Designing a minibinder for ribosomal protein bS6

The exposed face of a beta sheet poses a mixed chemical problem. Nonpolar side chains lie beside charged ones, and a binder must cover the former without stripping water from charges it cannot partner. The target here, small ribosomal subunit protein bS6 from Candidatus Roizmanbacteria, presents such a surface of strands and adjoining loops.

The target sequence is: MSTFEFTFLVDDQKSIKAVEDILALYKGKKVTEESLGKRLLEYPIDKKTSAEYFVWQIELDKASVKEFKQKLNFDKVVMRYLLLQKNLKKTLKKAK

The starting design, a helical minibinder of 63 residues, is: SIAEIEEKLGYVMSEEQKERFKRIMAPEFEKYHPKSINEVRIIMIGALDTNPEFKELYEEMNQ

Predicted complex (target, then binder):
Amino acid sequence: MSTFEFTFLVDDQKSIKAVEDILALYKGKKVTEESLGKRLLEYPIDKKTSAEYFVWQIELDKASVKEFKQKLNFDKVVMRYLLLQKNLKKTLKKAK
Amino acid sequence: SIAEIEEKLGYVMSEEQKERFKRIMAPEFEKYHPKSINEVRIIMIGALDTNPEFKELYEEMNQ
Repeated sequence: MSTFEFTFLVDDQKSIKAVEDILALYKGKKVTEESLGKRLLEYPIDKKTSAEYFVWQIELDKASVKEFKQKLNFDKVVMRYLLLQKNLKKTLKKAK
Repeated sequence: SIAEIEEKLGYVMSEEQKERFKRIMAPEFEKYHPKSINEVRIIMIGALDTNPEFKELYEEMNQ
């Protein structure tokens, strides 16, 4: 299990449940969640001019990351996303 | 600053990656003037779609 920061954009409240379901399918866990609110897009995405942004901290097996991404893309559950593995070992070392 | 971004994202870049990040993001930060890490995240998502150089950097960071 590794920790990731998962930032994603949705235009429908139902998409949030779909993201949760896909995360659970690959045995990932939502650790924290934050909504950044609905925001205007700098350019249209799928003819939309606004989206609701979320930032979740999640735990997911690194081996499952590729399949998790593929499922998100195939089901088109989010408009866009950024998934970044946290390299906490260096961060924790610096904090001490 | 880059160090502040790394701390808030929980990701430490190599020196080479930091230089690429700075170069790629300089025009974006000049245009948008982000005031929080969340605004930086929003800029990064946009850059994945519009900047092939950032997409390459992001792919390396996820290796």

All structures and binding effects described here are computed predictions, and none has been measured. Each candidate is made from the working design, the best one so far, and is compared with it.

The first candidate carries Ile45Tyr in binder helix 3, and the predicted effect on binding is strongly unfavorable. The isoleucine sits against target Thr7, Leu9, Arg80 and Leu82. With tyrosine, the binder cannot be placed reliably, which suggests that this patch of sheet does not accommodate a large ring with a polar tip.

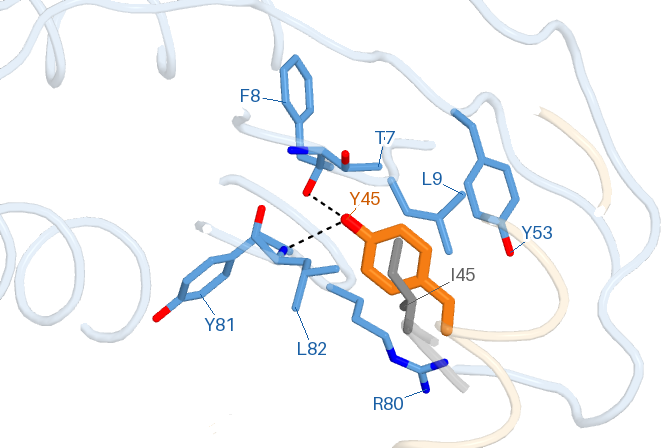
Ile45Tyr is shown with the old side chain gray, the new one orange and target residues blue, including Thr7, Leu9, Arg80 and Leu82. Each close-up shows one of several predicted models, with close polar atoms joined by dashes; some don't hold up in repeat predictions, and the text doesn't count them.

Met61Glu + Asn62Phe, in helix 4, is expected to leave binding about as it is. Glutamate gives up the methionine's contact with target Leu84, while phenylalanine trades a hydrogen bond to the backbone of target Leu83 for packing against Leu84. One nonpolar contact may compensate for the other.

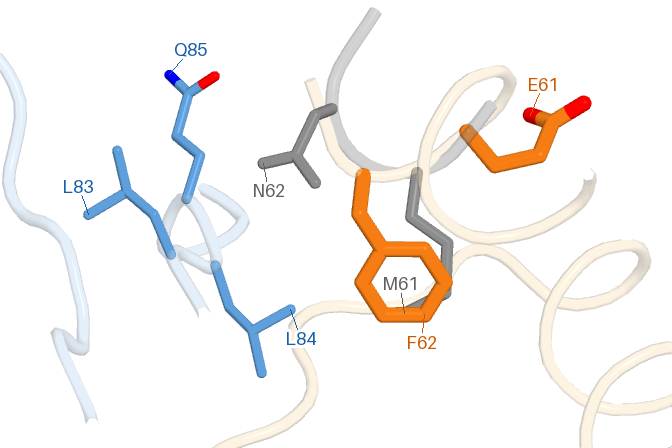
Met61Glu + Asn62Phe is shown beside target Leu83, Leu84 and Gln85.

After Arg41Trp, in helix 3, predicted binding is essentially unchanged. Arginine forms a salt bridge with target Glu5 and rests on Val55. Tryptophan loses the charge pair but spreads across target Thr7, Val55, Leu82 and Leu84, so the extra nonpolar burial plausibly repays the loss.

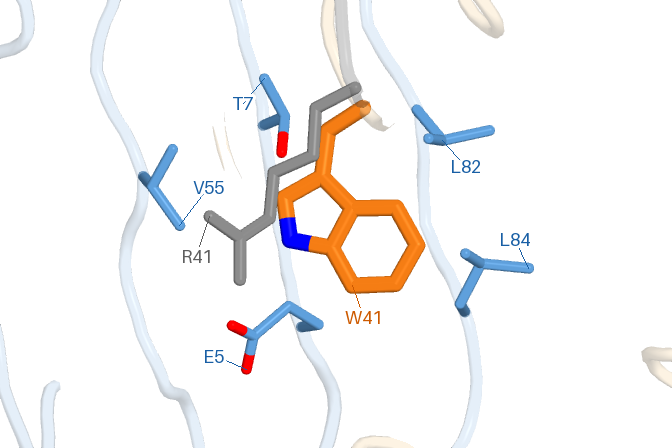
Arg41Trp is shown with target Glu5, Thr7, Val55, Leu82 and Leu84.

For Tyr11Val, in the loop after helix 1, the computed verdict is neutral. Tyrosine lies against target Leu84 and Asn87, whereas valine only grazes Leu84 and Gln85. In this arrangement of the loop, the ring appears to add little.

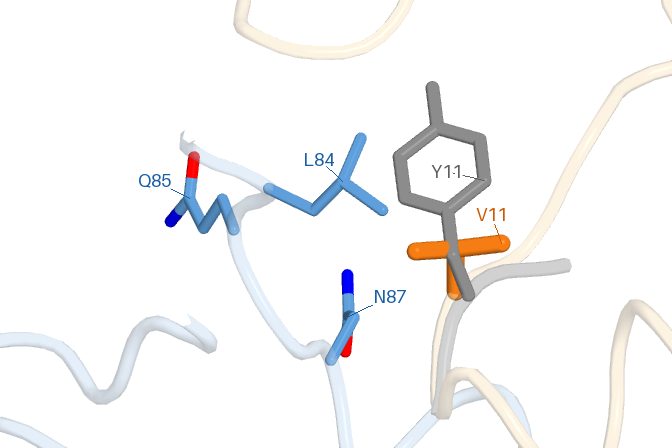
Tyr11Val is shown near target Leu84, Gln85 and Asn87.

Arg41Ser is expected to weaken binding. It removes the long side chain that reaches target Glu5 and Val55, and no dependable bound arrangement emerges. Since tryptophan is tolerated, the likely trouble is that serine surrenders the salt bridge and offers little packing in return.

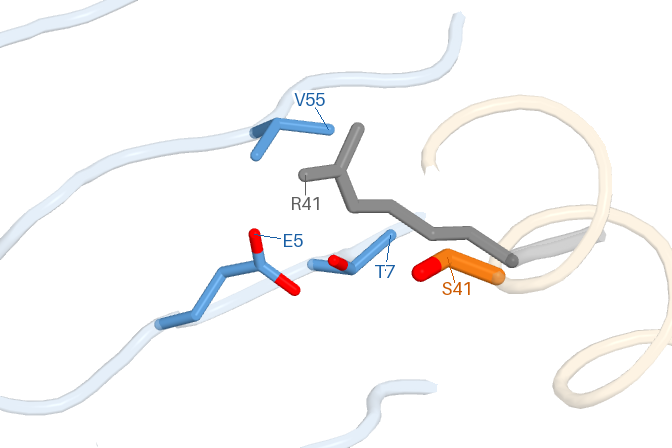
Arg41Ser is shown with target Glu5, Thr7 and Val55.

With Ile42Val + Gln63Glu, modelled binding stays about the same. In helix 3, valine keeps the isoleucine's contacts with target Arg39 and Tyr53, as befits a similar branched, nonpolar side chain. At the binder's end, the glutamate gains a hydrogen bond to target Lys62 through the backbone, without evident net benefit.

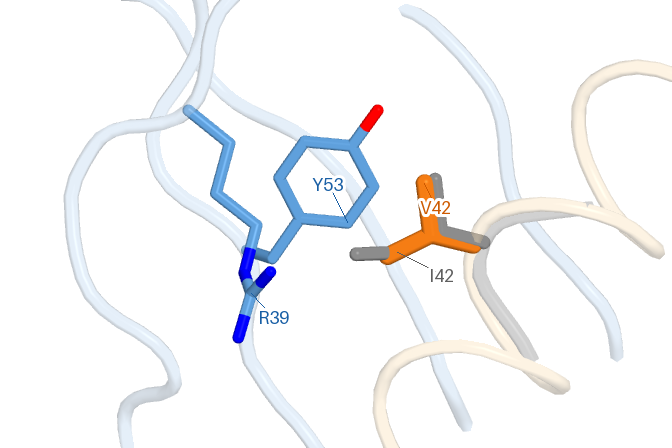
Ile42Val is shown against target Arg39 and Tyr53.

The prediction for Arg41Phe is neutral. Phenylalanine cannot form a salt bridge, but it still covers target Glu5 and Val55. Here too, an aromatic surface seems able to stand in for the charge.

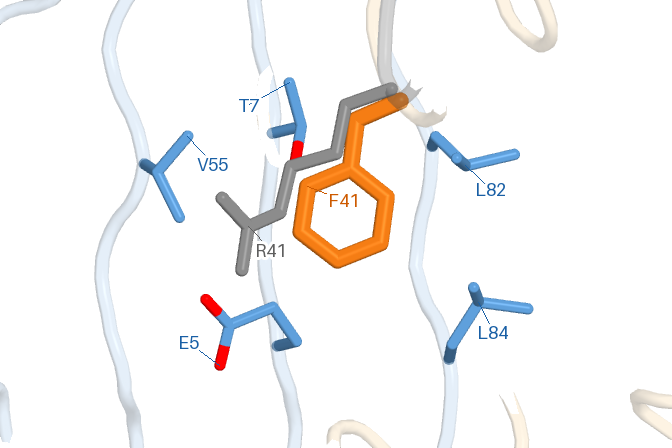
Arg41Phe is shown among target Glu5, Thr7, Val55, Leu82 and Leu84.

Tyr58Phe + Asn62Ala, in helix 4, is expected to make little difference to binding. Both original side chains hydrogen-bond to the backbone of target Leu83. Phenylalanine instead lies along target Leu82, Leu83 and Leu84, and alanine makes only glancing contacts. The hydrogen bonds appear dispensable in this design, perhaps because they mostly replace bonds to water.

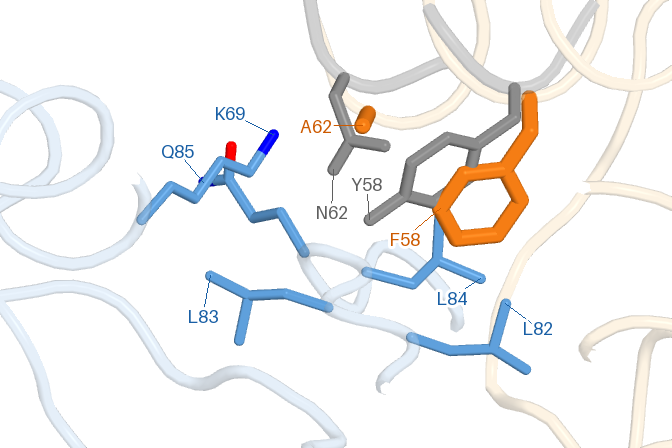
Tyr58Phe + Asn62Ala is shown with target Lys69 and Leu82 through Gln85.

After Val12Ile + Arg41Met, predicted binding is reduced. Beforehand, binder Val12 has a backbone hydrogen bond from its loop to target Asn87, and binder Arg41 pairs with target Glu5. Afterward, the complex is too uncertain for contacts to be read, and the loss cannot be assigned to either substitution.

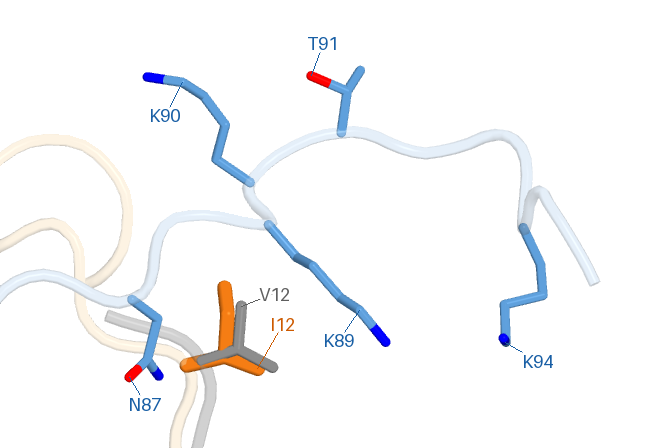
Val12Ile is shown near target Asn87, Lys89, Lys90, Thr91 and Lys94.

For Ile45Glu + Thr50Ser, both in helix 3, the computed verdict is strongly unfavorable. The isoleucine normally meets the sheet around target Leu9 and Leu82, and the threonine touches target Tyr43, but this candidate finds no convincing placement. Burying a carboxylate among leucines is a plausible cause, although the serine may contribute.

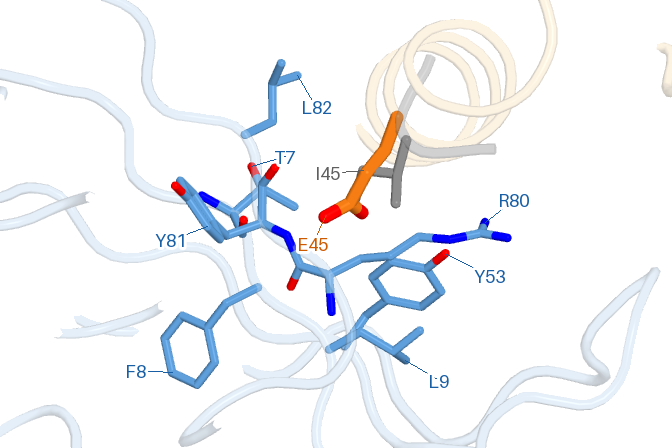
Ile45Glu is shown among target Thr7, Leu9, Tyr53, Arg80 and Leu82.

Tyr58Asn is expected to improve binding greatly. Asparagine keeps contact with target Leu82 but loses the tyrosine's packing and hydrogen bond at Leu83. The gains lie elsewhere: binder Tyr11 now touches and hydrogen-bonds to target Glu5, and binder Leu9 leaves target Leu84 and makes a backbone hydrogen bond to Lys86. Some loop contacts with target Asn87 are lost. The smaller side chain may let the binder settle differently on the sheet, since its own contacts do not explain the gain. This candidate becomes the working design.

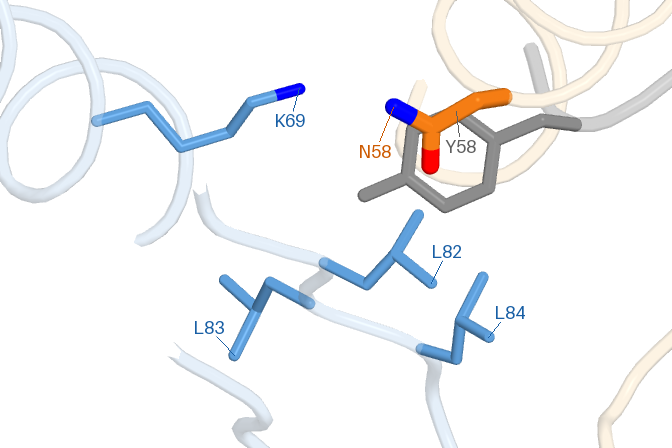
Tyr58Asn is shown with target Lys69, Leu82, Leu83 and Leu84.

With Lys8Arg + Ile42Lys, modelled binding falls sharply. Binder position 8, in helix 1, has no persistent target contact in either form. Binder Ile42 nestles among target Leu36, Arg39 and Tyr53, and lysine there brings a positive charge close to Arg39. Repulsion is the likeliest explanation, though the substitutions are not tested separately.

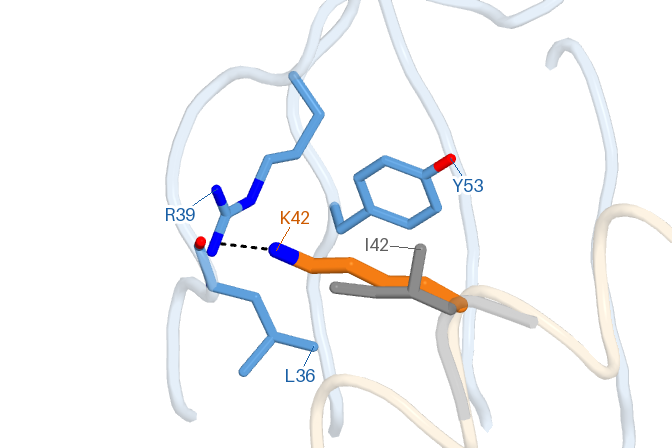
Ile42Lys is shown beside target Leu36, Arg39 and Tyr53.

The prediction for Tyr11Leu + Phe54Met is strongly unfavorable. Leucine retains contact with target Leu84 but loses the tyrosine's hydrogen bond to Glu5 and its packing against Glu5 and Lys86. In helix 4, methionine fails to keep the phenylalanine's hold on target Leu82. Binder Val12 also loses its backbone pairing with target Gln85, so several losses may share responsibility.

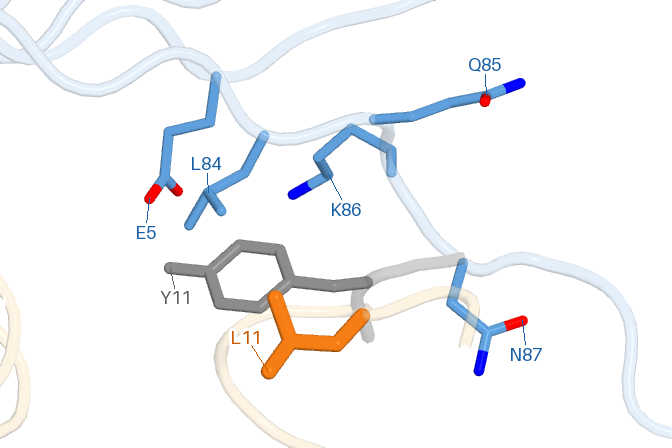
Tyr11Leu is shown with target Glu5 and Leu84 through Asn87.

Leu9Met + Arg41Tyr is expected to weaken binding greatly. Binder position 9 loses its backbone hydrogen bond to target Lys86, while tyrosine stays on target Val55 and replaces the Glu5 salt bridge with a hydrogen bond. Either change could matter. Other rings are tolerated at binder position 41 in the starting design, but that tolerance need not extend to this one.

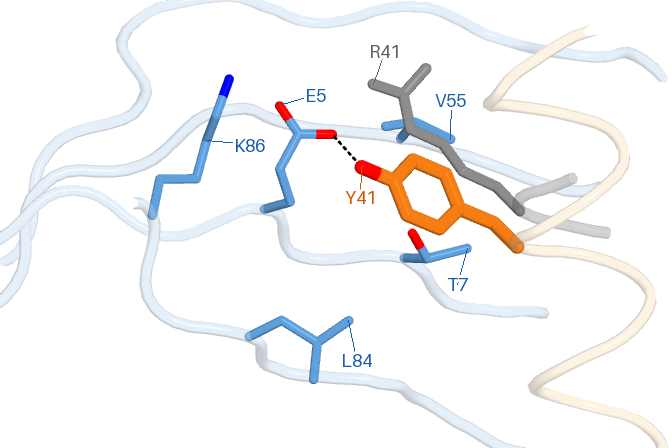
Arg41Tyr is shown among target Glu5, Thr7, Val55, Leu84 and Lys86.

After Tyr11Phe, predicted binding is reduced. The ring still lies against target Glu5, Leu84 and Lys86, and only the hydroxyl and its hydrogen bond to Glu5 disappear. This clean comparison suggests that the bond is useful. It also fits the earlier tolerance of valine, because the starting design has no such bond to lose.

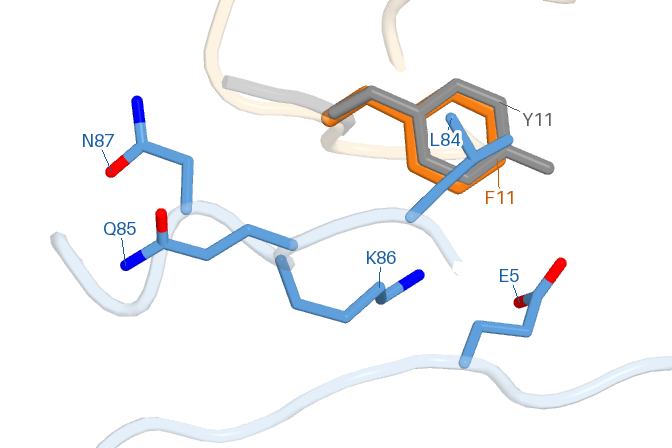
Tyr11Phe is shown near target Glu5, Leu84 and Lys86.

For Asn38Leu + Phe54Ser, the computed verdict is strongly unfavorable. In helix 3, binder Asn38 hydrogen-bonds to target Glu34 and touches Leu36, while binder Phe54 covers target Leu82. Leucine cannot supply that side-chain hydrogen bond, nor serine that nonpolar surface, but no reliable complex emerges to show which loss matters more.

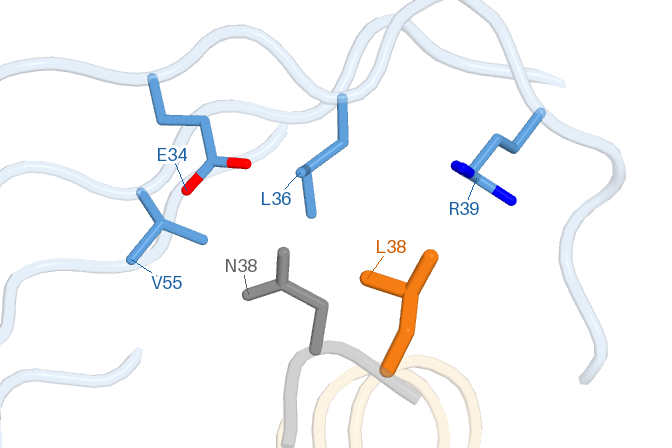
Asn38Leu is shown with target Glu34, Leu36, Arg39 and Val55.

Asn38Asp is expected to weaken binding. Aspartate still touches target Leu36, but the hydrogen bond to Glu34 gives way to two neighboring negative charges, which probably repel. Binder Ile42 also loses contact with target Leu36.

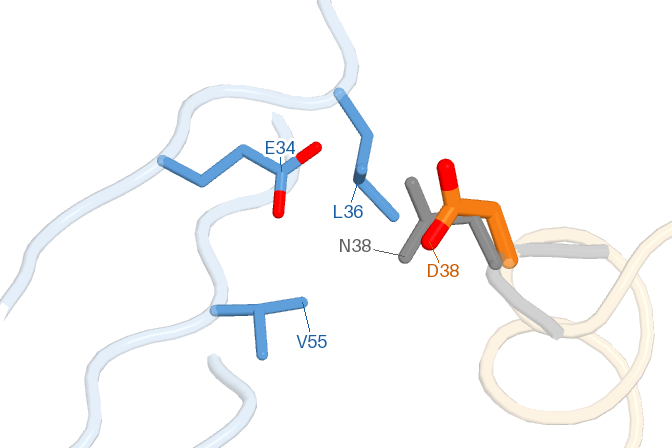
Asn38Asp is shown beside target Glu34, Leu36 and Val55.

With Leu9Tyr, in helix 1, modelled binding is about unchanged. The backbone hydrogen bond to target Lys86 dwindles to a slight touch, while binder Met44 gains contact with target Leu84. That hydrogen bond therefore seems replaceable.

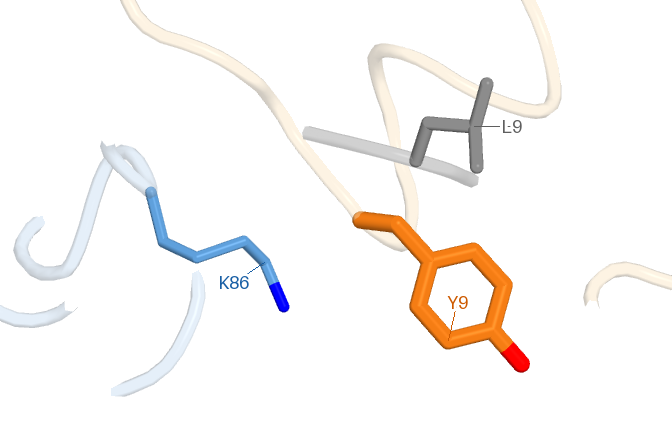
Leu9Tyr is shown next to target Lys86.

The prediction for Ile37Leu + Asn38Asp, both in helix 3, is favorable. Aspartate again sits on target Leu36, close to the like charge of Glu34, and binder position 37 has no lasting target contact before or after. Because Asn38Asp alone is unfavorable, the benefit points to Ile37Leu, at least alongside aspartate. The contacts do not explain it, though leucine's greater preference for helices is one possibility. Both substitutions are kept.

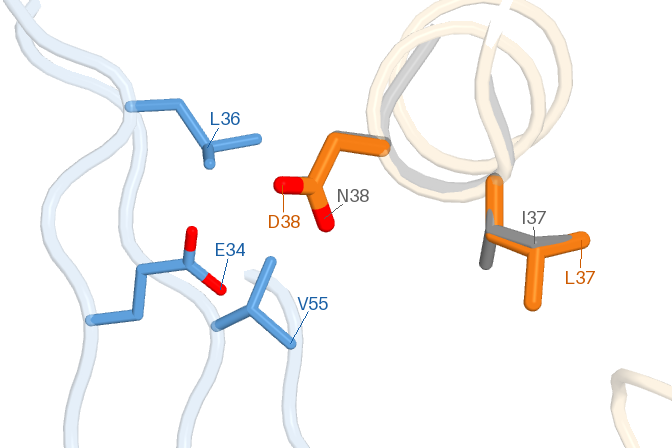
Ile37Leu + Asn38Asp is shown with target Glu34, Leu36 and Val55.

The best design overall thus carries Ile37Leu + Asn38Asp + Tyr58Asn. Its interface is modelled with confidence, and it is predicted to bind far better than the starting design.

Its sequence is: SIAEIEEKLGYVMSEEQKERFKRIMAPEFEKYHPKSLDEVRIIMIGALDTNPEFKELNEEMNQ

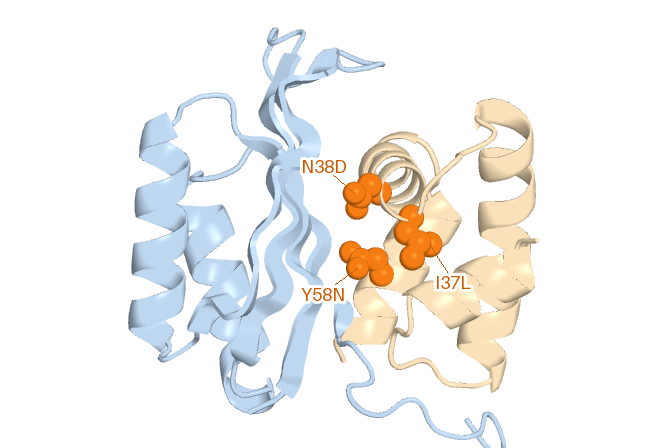
The whole final complex is shown with the target pale blue, the binder pale orange and the side chains from Ile37Leu + Asn38Asp + Tyr58Asn as orange spheres.

Against this target, the predictions favor a nonpolar center supplied by binder helix 3. Binder Ile45 fits the patch around target Leu9 and Leu82, and a branched nonpolar residue at binder position 42 meets target Arg39 and Tyr53. Binder Met44, Leu48 and Phe54 help cover target Leu82. Around this center, the preferred design pairs binder Asp49 with target Arg80, runs its loop backbone along target Gln85 to Asn87, and engages target Glu5 with both binder Arg41 and the hydroxyl of binder Tyr11. Tryptophan and phenylalanine match that arginine in the starting design but are untested in the final one.

The predictions also favor asparagine over tyrosine at binder position 58, and leucine at 37 together with aspartate at 38, apparently for indirect reasons. In the binder, they argue against tyrosine at 45, a side chain as small as serine at 41, removal of the Tyr11 hydroxyl once it reaches target Glu5, and aspartate at 38 on its own. With less certainty, because the evidence comes from paired substitutions, they also discourage a negative charge at 45, a positive charge at 42 and loss of the ring at 54.